Q: The target is a KTSC domain-containing protein from Bacteroidota: MGNLFENKTLEISAEGVKIVVSEYTVNDQQVFRLLFSDGRLPLVITRISALSSNLWTSIPQGRQKEAELFGKEISKHLKT

The starting nanobody is: QVQLQESGGGLVQAGGSLRLSCAASGTTLSGYEPGWYRQAPGKQREWVAGIYSGGTTIYADFVKGRFTISRDNAKNTVFLQMNSLKPEDTAVYYCNRENGDTYGGLGPWGKGTQVTVSS

Computed backbone of the complex, before any changes:
């Protein structure tokens, strides 16, 4: 579970774009909000817990390729 | 109902400054991550600046060093100070914040406030 009010931000770079990630919980679901240095709209992603793999999706749906790409990067920083 | 209302836009010459305001009702901004957005005619809306709930400010590269986002929690208001304005900054500016009903996505957009920067 992440914390909404901690200064837990993660800065990652992907595809030449700096991304600042904050973590919080909505209805017991861990979600991540991504802010992009190139000005694209913020992206909210979450993990769908699947046995043996983490599936990522966007909230709302429609940015699933980004969710998968950036969720993979975020996963490297959660429980390395 | 959460409502965000933008004001402070106008016509300004390049190099000038404007200060935008976004007043919130139906929610407090201190528990959320409000942000400023803009849309020029014929272009996609883009994110400009935001505040994390911990107070850290974040900017898109194309406005970094020129714009400053801030908030006044007592007035439930977020501001965008825009300095060194360029014609490319001409757009309708909107505020928005994460919407709990859509799992932290953006809420409905308001009417915005027009910023026009003449050369």
């Amino acid at each position: 579970m992440g914390n909404l009010f901690e200064n837990k931000t993660l800065e990652i770079s992907a595809e030449g774009v700096k991304i600042v990630v904050s973590e919080y919980t909505v209805n017991d679901q861990q979600v991540f909000r991504l802010l992009f240095s190139d000005g694209r709209l913020p992206l909210v992603i979450t993990r769908i817990s699947a046995l043996s793999s983490n599936l990522w999706t966007s909230i709302p749906q429609g940015r699933q390729k980004e969710a998968e790409l950036f969720g993979k990067e975020i996963s490297k920083h959660l429980k390395t | 109902q959460v409502q965000l209302q933008e004001s402070g836009g106008g016509l300004v010459q390049a190099g000038g400054s404007l200060r935008l305001s976004c007043a919130a009702s139906g929610t407090t901004l201190s528990g959320y991550e409000p942000g400023w957005y803009r849309q020029a005619p014929g272009k996609q809306r883009e994110w400009v600046a935001g505040i994390y709930s911990g107070g850290t400010t974040i900017y898109a590269d194309f406005v970094k060093g020129r714009f400053t986002i801030s908030r006044d929690n007592a007035k439930n208001t977020v501001f965008l100070q825009m300095n060194s304005l360029k014609p490319e900054d001409t757009a309708v500016y909107y505020c928005n914040r994460e919407n709990g009903d859509t799992y932290g996505g953006l809420g409905p957009w308001g009417k915005g406030t027009q910023v026009t920067v003449s050369s």

A: All structures and binding effects discussed here are computed predictions, not experimental findings.

Q: With each chain numbered sequentially, what do G31D and S53Y do to the nanobody?

A: Neither Gly31 in CDR1 nor Ser53 in CDR2 has a steady target contact. Predicted binding is far weaker with the pair, so the starting design remains the running best. The variant has no reliably modelled pose, leaving the cause unclear.

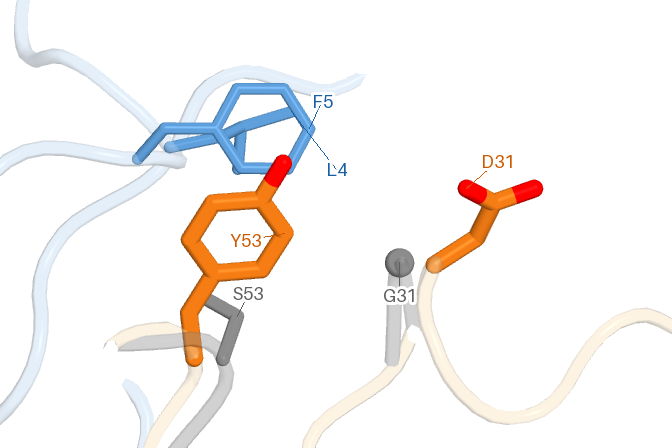
S53Y and G31D are overlaid on the earlier pose near target Leu4 and Phe5, with old side chains gray, new ones orange and target residues blue. The close-ups each come from a single predicted structure, whose polar contacts are dashed; the text goes by what most predictions agree on, which may be fewer bonds.

Q: What about Y52D with Y103L?

A: Tyr52 in CDR2 rests against target Thr9, Val20, Ser22 and Leu35, and Tyr103 in CDR3 against target Val26 and Ile59. Predicted affinity decreases sharply, and both substitutions are dropped. Again no dependable pose emerges. A charge beside a partly hydrophobic patch may be costly, but this variant cannot separate the two effects.

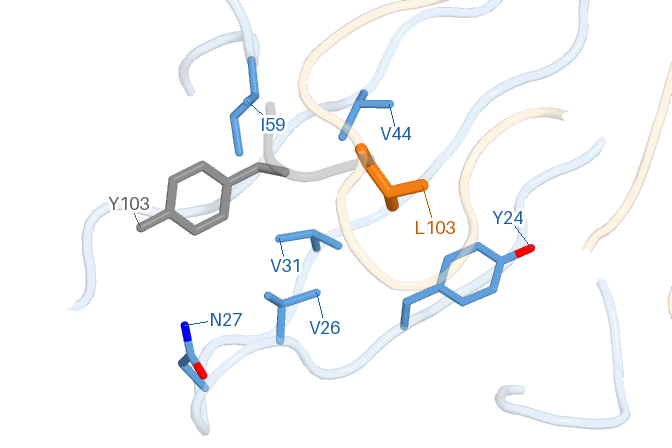
Y103L is shown with target residues including Val26, Val31 and Ile59.

Q: And G104M, in CDR3?

A: Gly104 only grazes target Tyr24 and Val44. Predicted affinity is about the same, so glycine stays. Methionine reaches target Ile59, but the pose shifts and the binder's Tyr103 loses that same partner, perhaps an even trade.

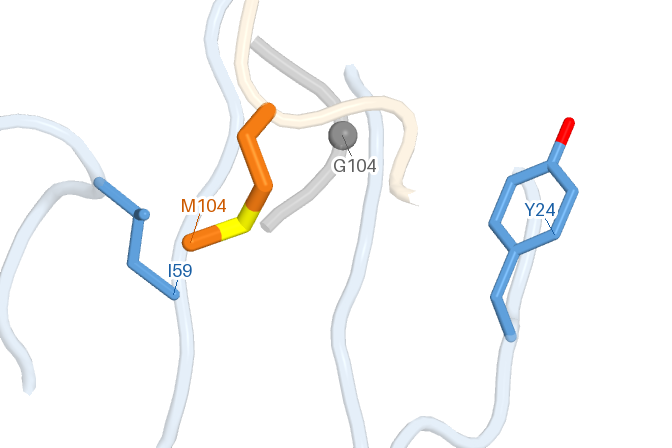
G104M appears beside target Tyr24 and Ile59.

Q: What happens with G100V in the same loop?

A: Gly100 has no consistent partner on the target. Valine is expected to enhance affinity, and this variant becomes the running best. It only brushes target Val26, so contacts explain little. Its branched side chain may restrict a flexible loop.

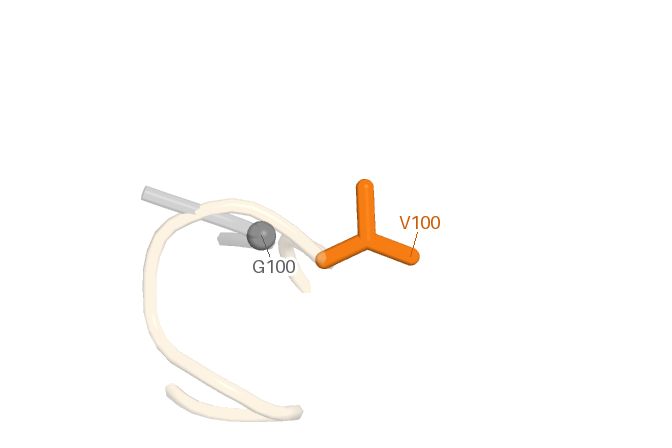
G100V is shown with no target residue near enough to draw.

Q: How does Y52L fare?

A: In the running best, Tyr52 lies against target Thr9. Predicted binding is stronger with leucine, which is kept. The Thr9 contact persists, while the binder's Trp47 gains contact with target Pro42 and its Glu98 forms a salt bridge with target Arg33. The binder's Gly104 loses a backbone hydrogen bond to that arginine. A smaller hydrophobic residue may let the surrounding interface settle better.

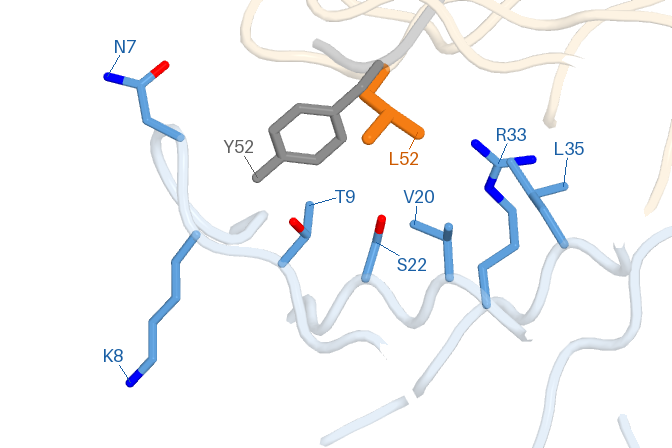
Y52L is shown among target residues including Thr9, Val20, Ser22 and Leu35.

Q: And next door, S53T?

A: Ser53 makes no lasting target contact. Predicted affinity is essentially unchanged, and serine stays. Threonine finds no partner either, which may explain the indifference, although the binder's Leu52 loses contact with target Thr9.

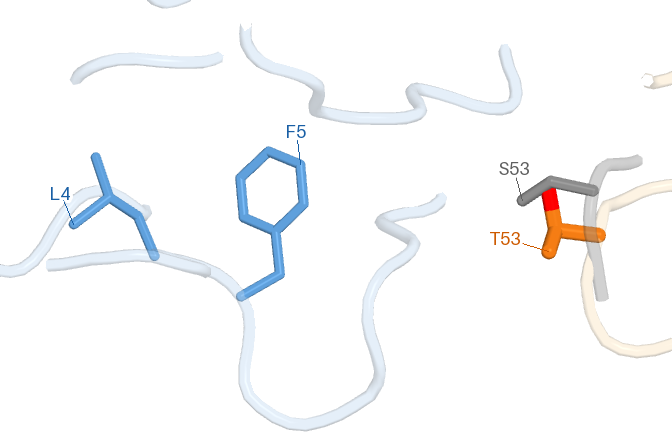
S53T appears near target Leu4 and Phe5.

Q: What does L52S do?

A: Leu52 leans on target Thr9. Serine is expected to hurt, so leucine remains. Ser52 has no steady contact, and a new hydrogen bond from the binder's Glu33 to target Ser22 apparently cannot compensate. The position probably needs some nonpolar bulk.

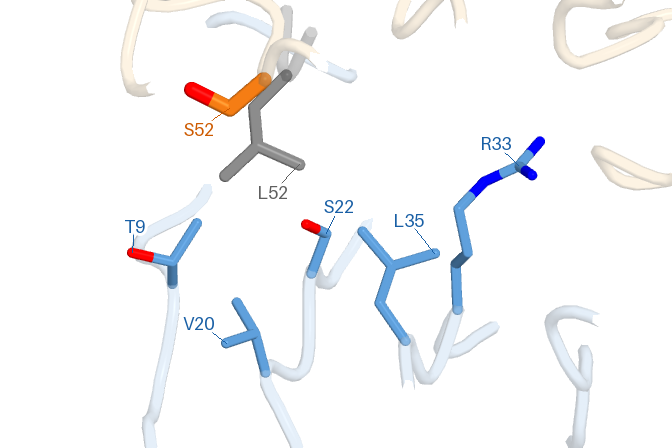
L52S is shown with target Thr9, Val20, Ser22, Arg33 and Leu35.

Q: What about D101Y and Y103L together, in CDR3?

A: Asp101 has no stable partner, while Tyr103 touches target Val26, Asn27 and Ile59 and hydrogen-bonds to Asn27. Predicted affinity increases, and both substitutions join the running best. Tyr101 now meets target Val26, and Leu103 keeps Val26 and Ile59 but gives up Asn27. The binder's Leu52 slips from target Thr9. This hydrophobic patch may prefer a less polar loop, though neither substitution can be credited alone.

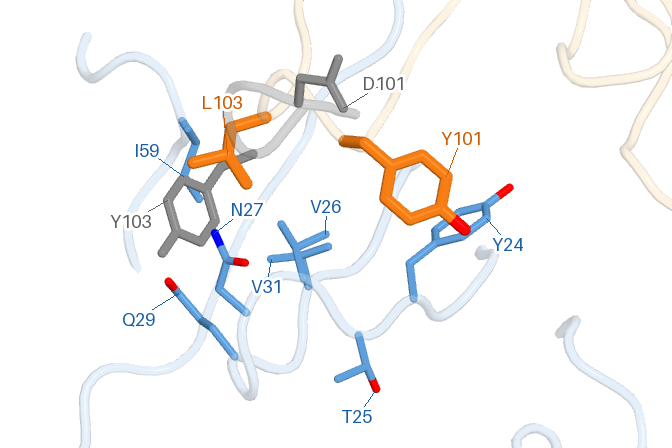
D101Y and Y103L appear with target residues including Val26, Asn27 and Ile59.

Q: How does L52I compare?

A: Leu52 now only skims target Thr9, Val20, Ser22, Arg33 and Leu35. Predicted binding is comparable, so leucine is retained. Isoleucine skims the same residues, suggesting that either branched shape fits. Elsewhere, gained contacts with target Tyr24 and Val31 may offset a lost hydrogen bond to target Ser37 and a lost contact with Val26.

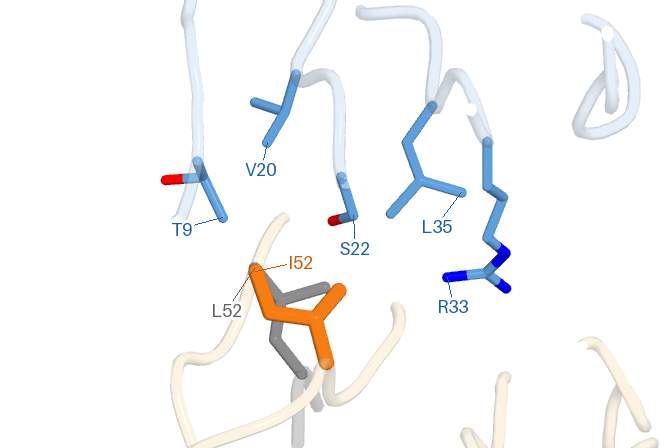
L52I is shown facing target Thr9, Val20, Ser22, Arg33 and Leu35.

Q: And I58V with N99D?

A: Ile58 in CDR2 sits against target Val20 and Leu35, while Asn99 in CDR3 has no regular contact. The pair is expected to help and is carried forward. Val58 keeps only Val20, Asp99 finds no partner, and the binder's Tyr101 loosens from target Val26. These contacts do not explain the gain.

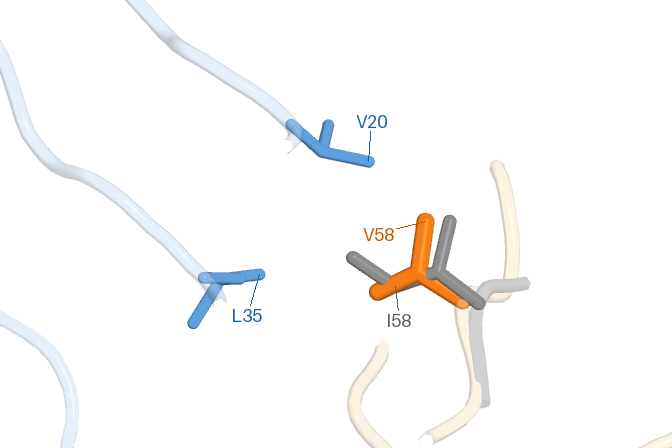
I58V appears beside target Val20 and Leu35.

Q: What comes of V58T with E98D?

A: Val58 touches target Val20, and Glu98 in CDR3 lies against target Pro42 and Arg33, forming a salt bridge with the latter. Predicted affinity holds roughly level, and neither is adopted. Asp98 preserves the salt bridge, which may be what matters, while Thr58 only grazes target Val20 and Leu35. The binder's Tyr101 regains target Val26 as its Leu103 loses Val26 and Ile59.

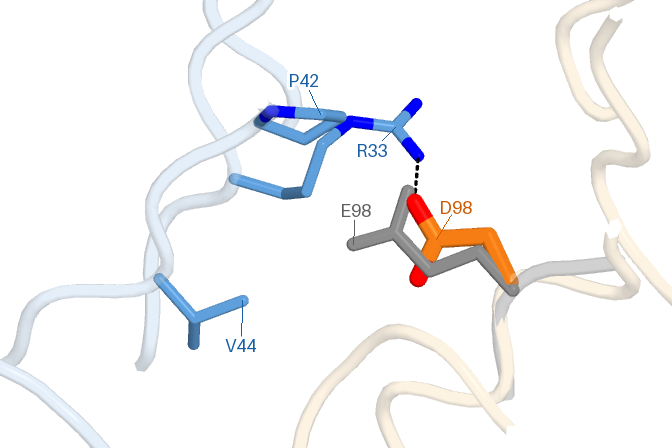
E98D is shown with target Arg33, Pro42 and Val44.

Q: What about E33W, in CDR1?

A: The binder's Glu33 hydrogen-bonds to target Tyr24 and forms a salt bridge with target Arg33. Predicted binding is weaker with tryptophan, so glutamate stays. The ring lies against target Ser22 and Arg33, and the binder's Val58 gains target Leu35, but this packing seemingly cannot replace the polar bonds.

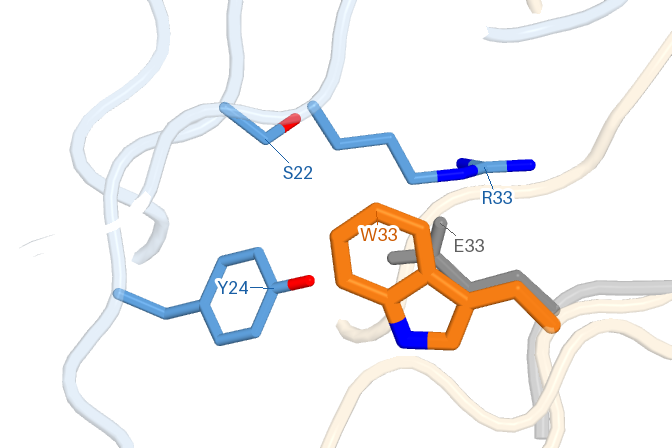
E33W appears with target Ser22, Tyr24 and Arg33.

Q: And L52M?

A: Leu52 still makes only glancing contacts around target Thr9 and Val20. Methionine is expected to reduce affinity and is not kept. It actually sits more closely against both, and the binder's Val58 gains target Leu35, so contacts do not explain the loss. Its flexible chain may cost more to hold in place than compact leucine or isoleucine.

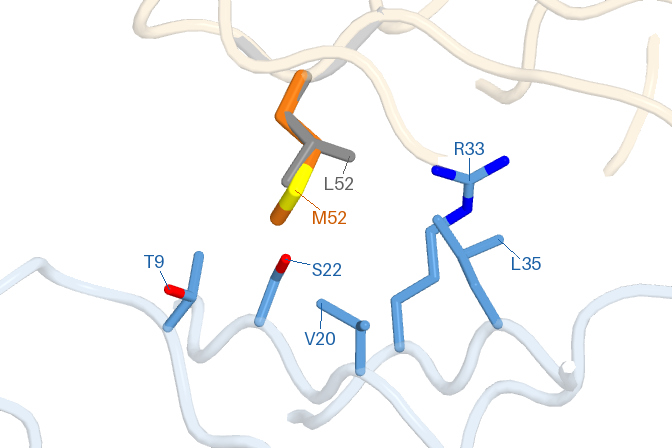
L52M is shown among target Thr9, Val20, Ser22, Arg33 and Leu35.

Q: What does Y101G do?

A: Tyr101 now only brushes target Val26. Predicted affinity hardly moves, and the running best keeps tyrosine. Glycine brushes the same residue, so the ring seems dispensable. The earlier paired gain may therefore owe more to Leu103 or to removing Asp101.

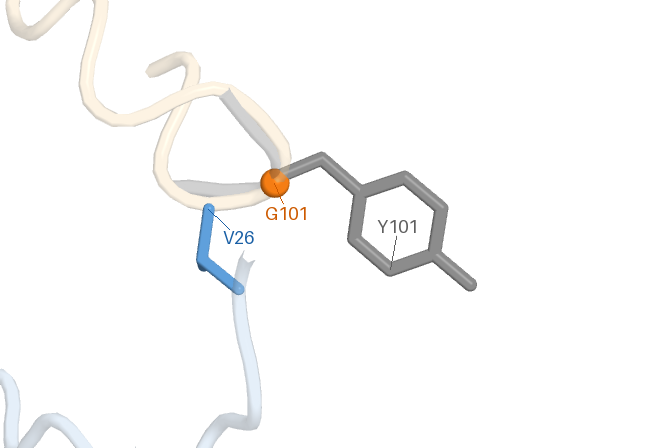
Y101G appears beside target Val26.

Q: How does E33Y fare?

A: Glu33 holds its hydrogen bond to target Tyr24 and its salt bridge to target Arg33. With tyrosine, predicted affinity decreases, so glutamate remains. Tyr33 rests on Tyr24 but makes neither bond, while the binder's Leu106 gains target Leu41 and Pro42. As with tryptophan, added packing appears a poor exchange for those bonds.

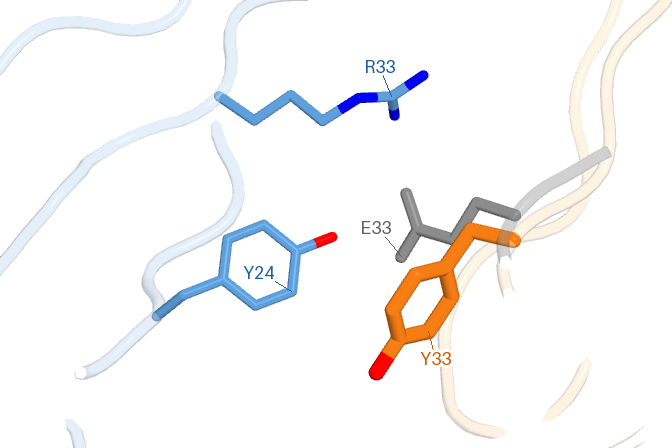
E33Y is shown with target Tyr24 and Arg33.

Q: And T102N, in CDR3?

A: Thr102 lightly touches target Val26. Predicted binding is much the same, and threonine stays. Asparagine has no steady partner, suggesting a peripheral position. The binder's Tyr101 gains target Val26, while its Val58 loses target Val20 and its Leu103 loses target Val26 and Ile59.

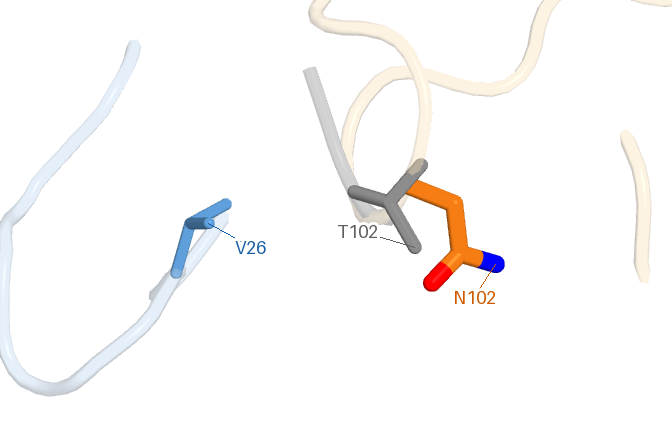
T102N appears near target Val26.

Q: What about E98Y with Y101K?

A: Glu98 contacts target Pro42 and pairs with target Arg33, while Tyr101 grazes target Val26. The combination is expected to hurt and is set aside. Tyr98 lies against target Arg33, Pro42 and Val44 without a salt bridge, and Lys101 still only grazes Val26. The lost bridge is a plausible cause, although lysine may contribute.

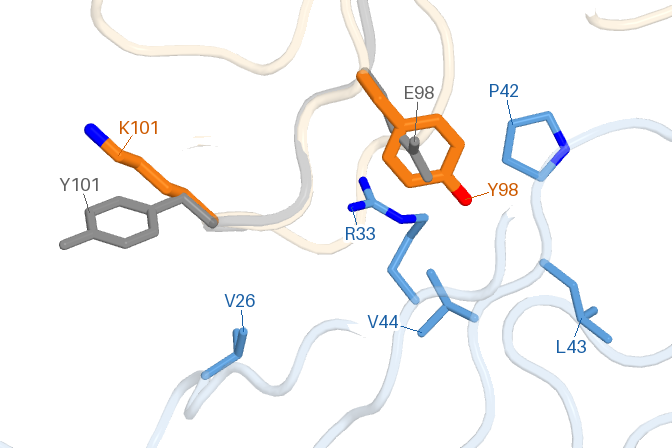
E98Y and Y101K are shown with target residues including Val26, Arg33, Pro42 and Val44.

Q: Which design is best overall?

A: It carries Y52L, I58V, N99D, G100V, D101Y and Y103L. Its interface is confidently modelled, and its predicted binding is far stronger than the starting design's. Its sequence is: QVQLQESGGGLVQAGGSLRLSCAASGTTLSGYEPGWYRQAPGKQREWVAGILSGGTTVYADFVKGRFTISRDNAKNTVFLQMNSLKPEDTAVYYCNREDVYTLGGLGPWGKGTQVTVSS

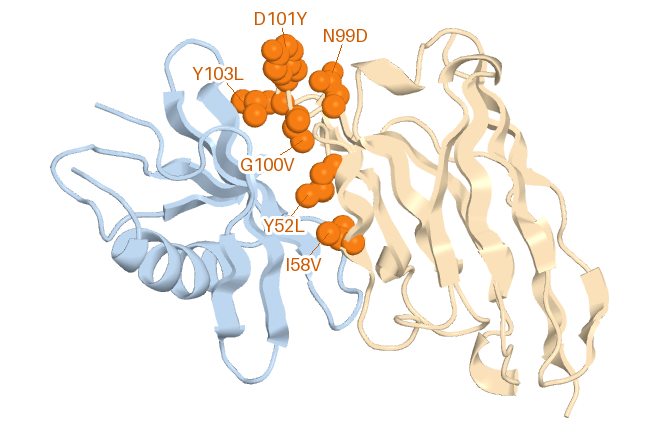
The final complex shows the target in pale blue and the binder in pale orange, with substituted side chains as orange spheres.

Q: What does this target want from a binder?

A: The predictions favor acidic side chains around target Arg33: glutamate at binder position 33, which also hydrogen-bonds to target Tyr24, and glutamate or perhaps aspartate at 98. They also favor compact, branched hydrophobic residues: leucine or isoleucine at 52, valine at 100, which ends up against target Tyr24 and Arg33, and probably leucine at 103, against target Val26, Val31 and Ile59. The binder's Val58 covers target Val20.

The nanobody's framework carries much of the remaining modelled interface, though no variant tests it. Its Tyr37 meets target Leu41 and Pro42, and its Trp47 meets target Leu35, Phe36 and Pro42, with a backbone hydrogen bond to Gly39. Its Asp61 hydrogen-bonds to target Ser37, and its Glu46 and Phe62 rest on the same target loop.

The predictions argue against aromatics at binder position 33 and probably 98, against serine, methionine or tyrosine at 52, and against the pairs G31D with S53Y and Y52D with Y103L. Above all, they favor keeping the salt bridges over trading them for extra packing.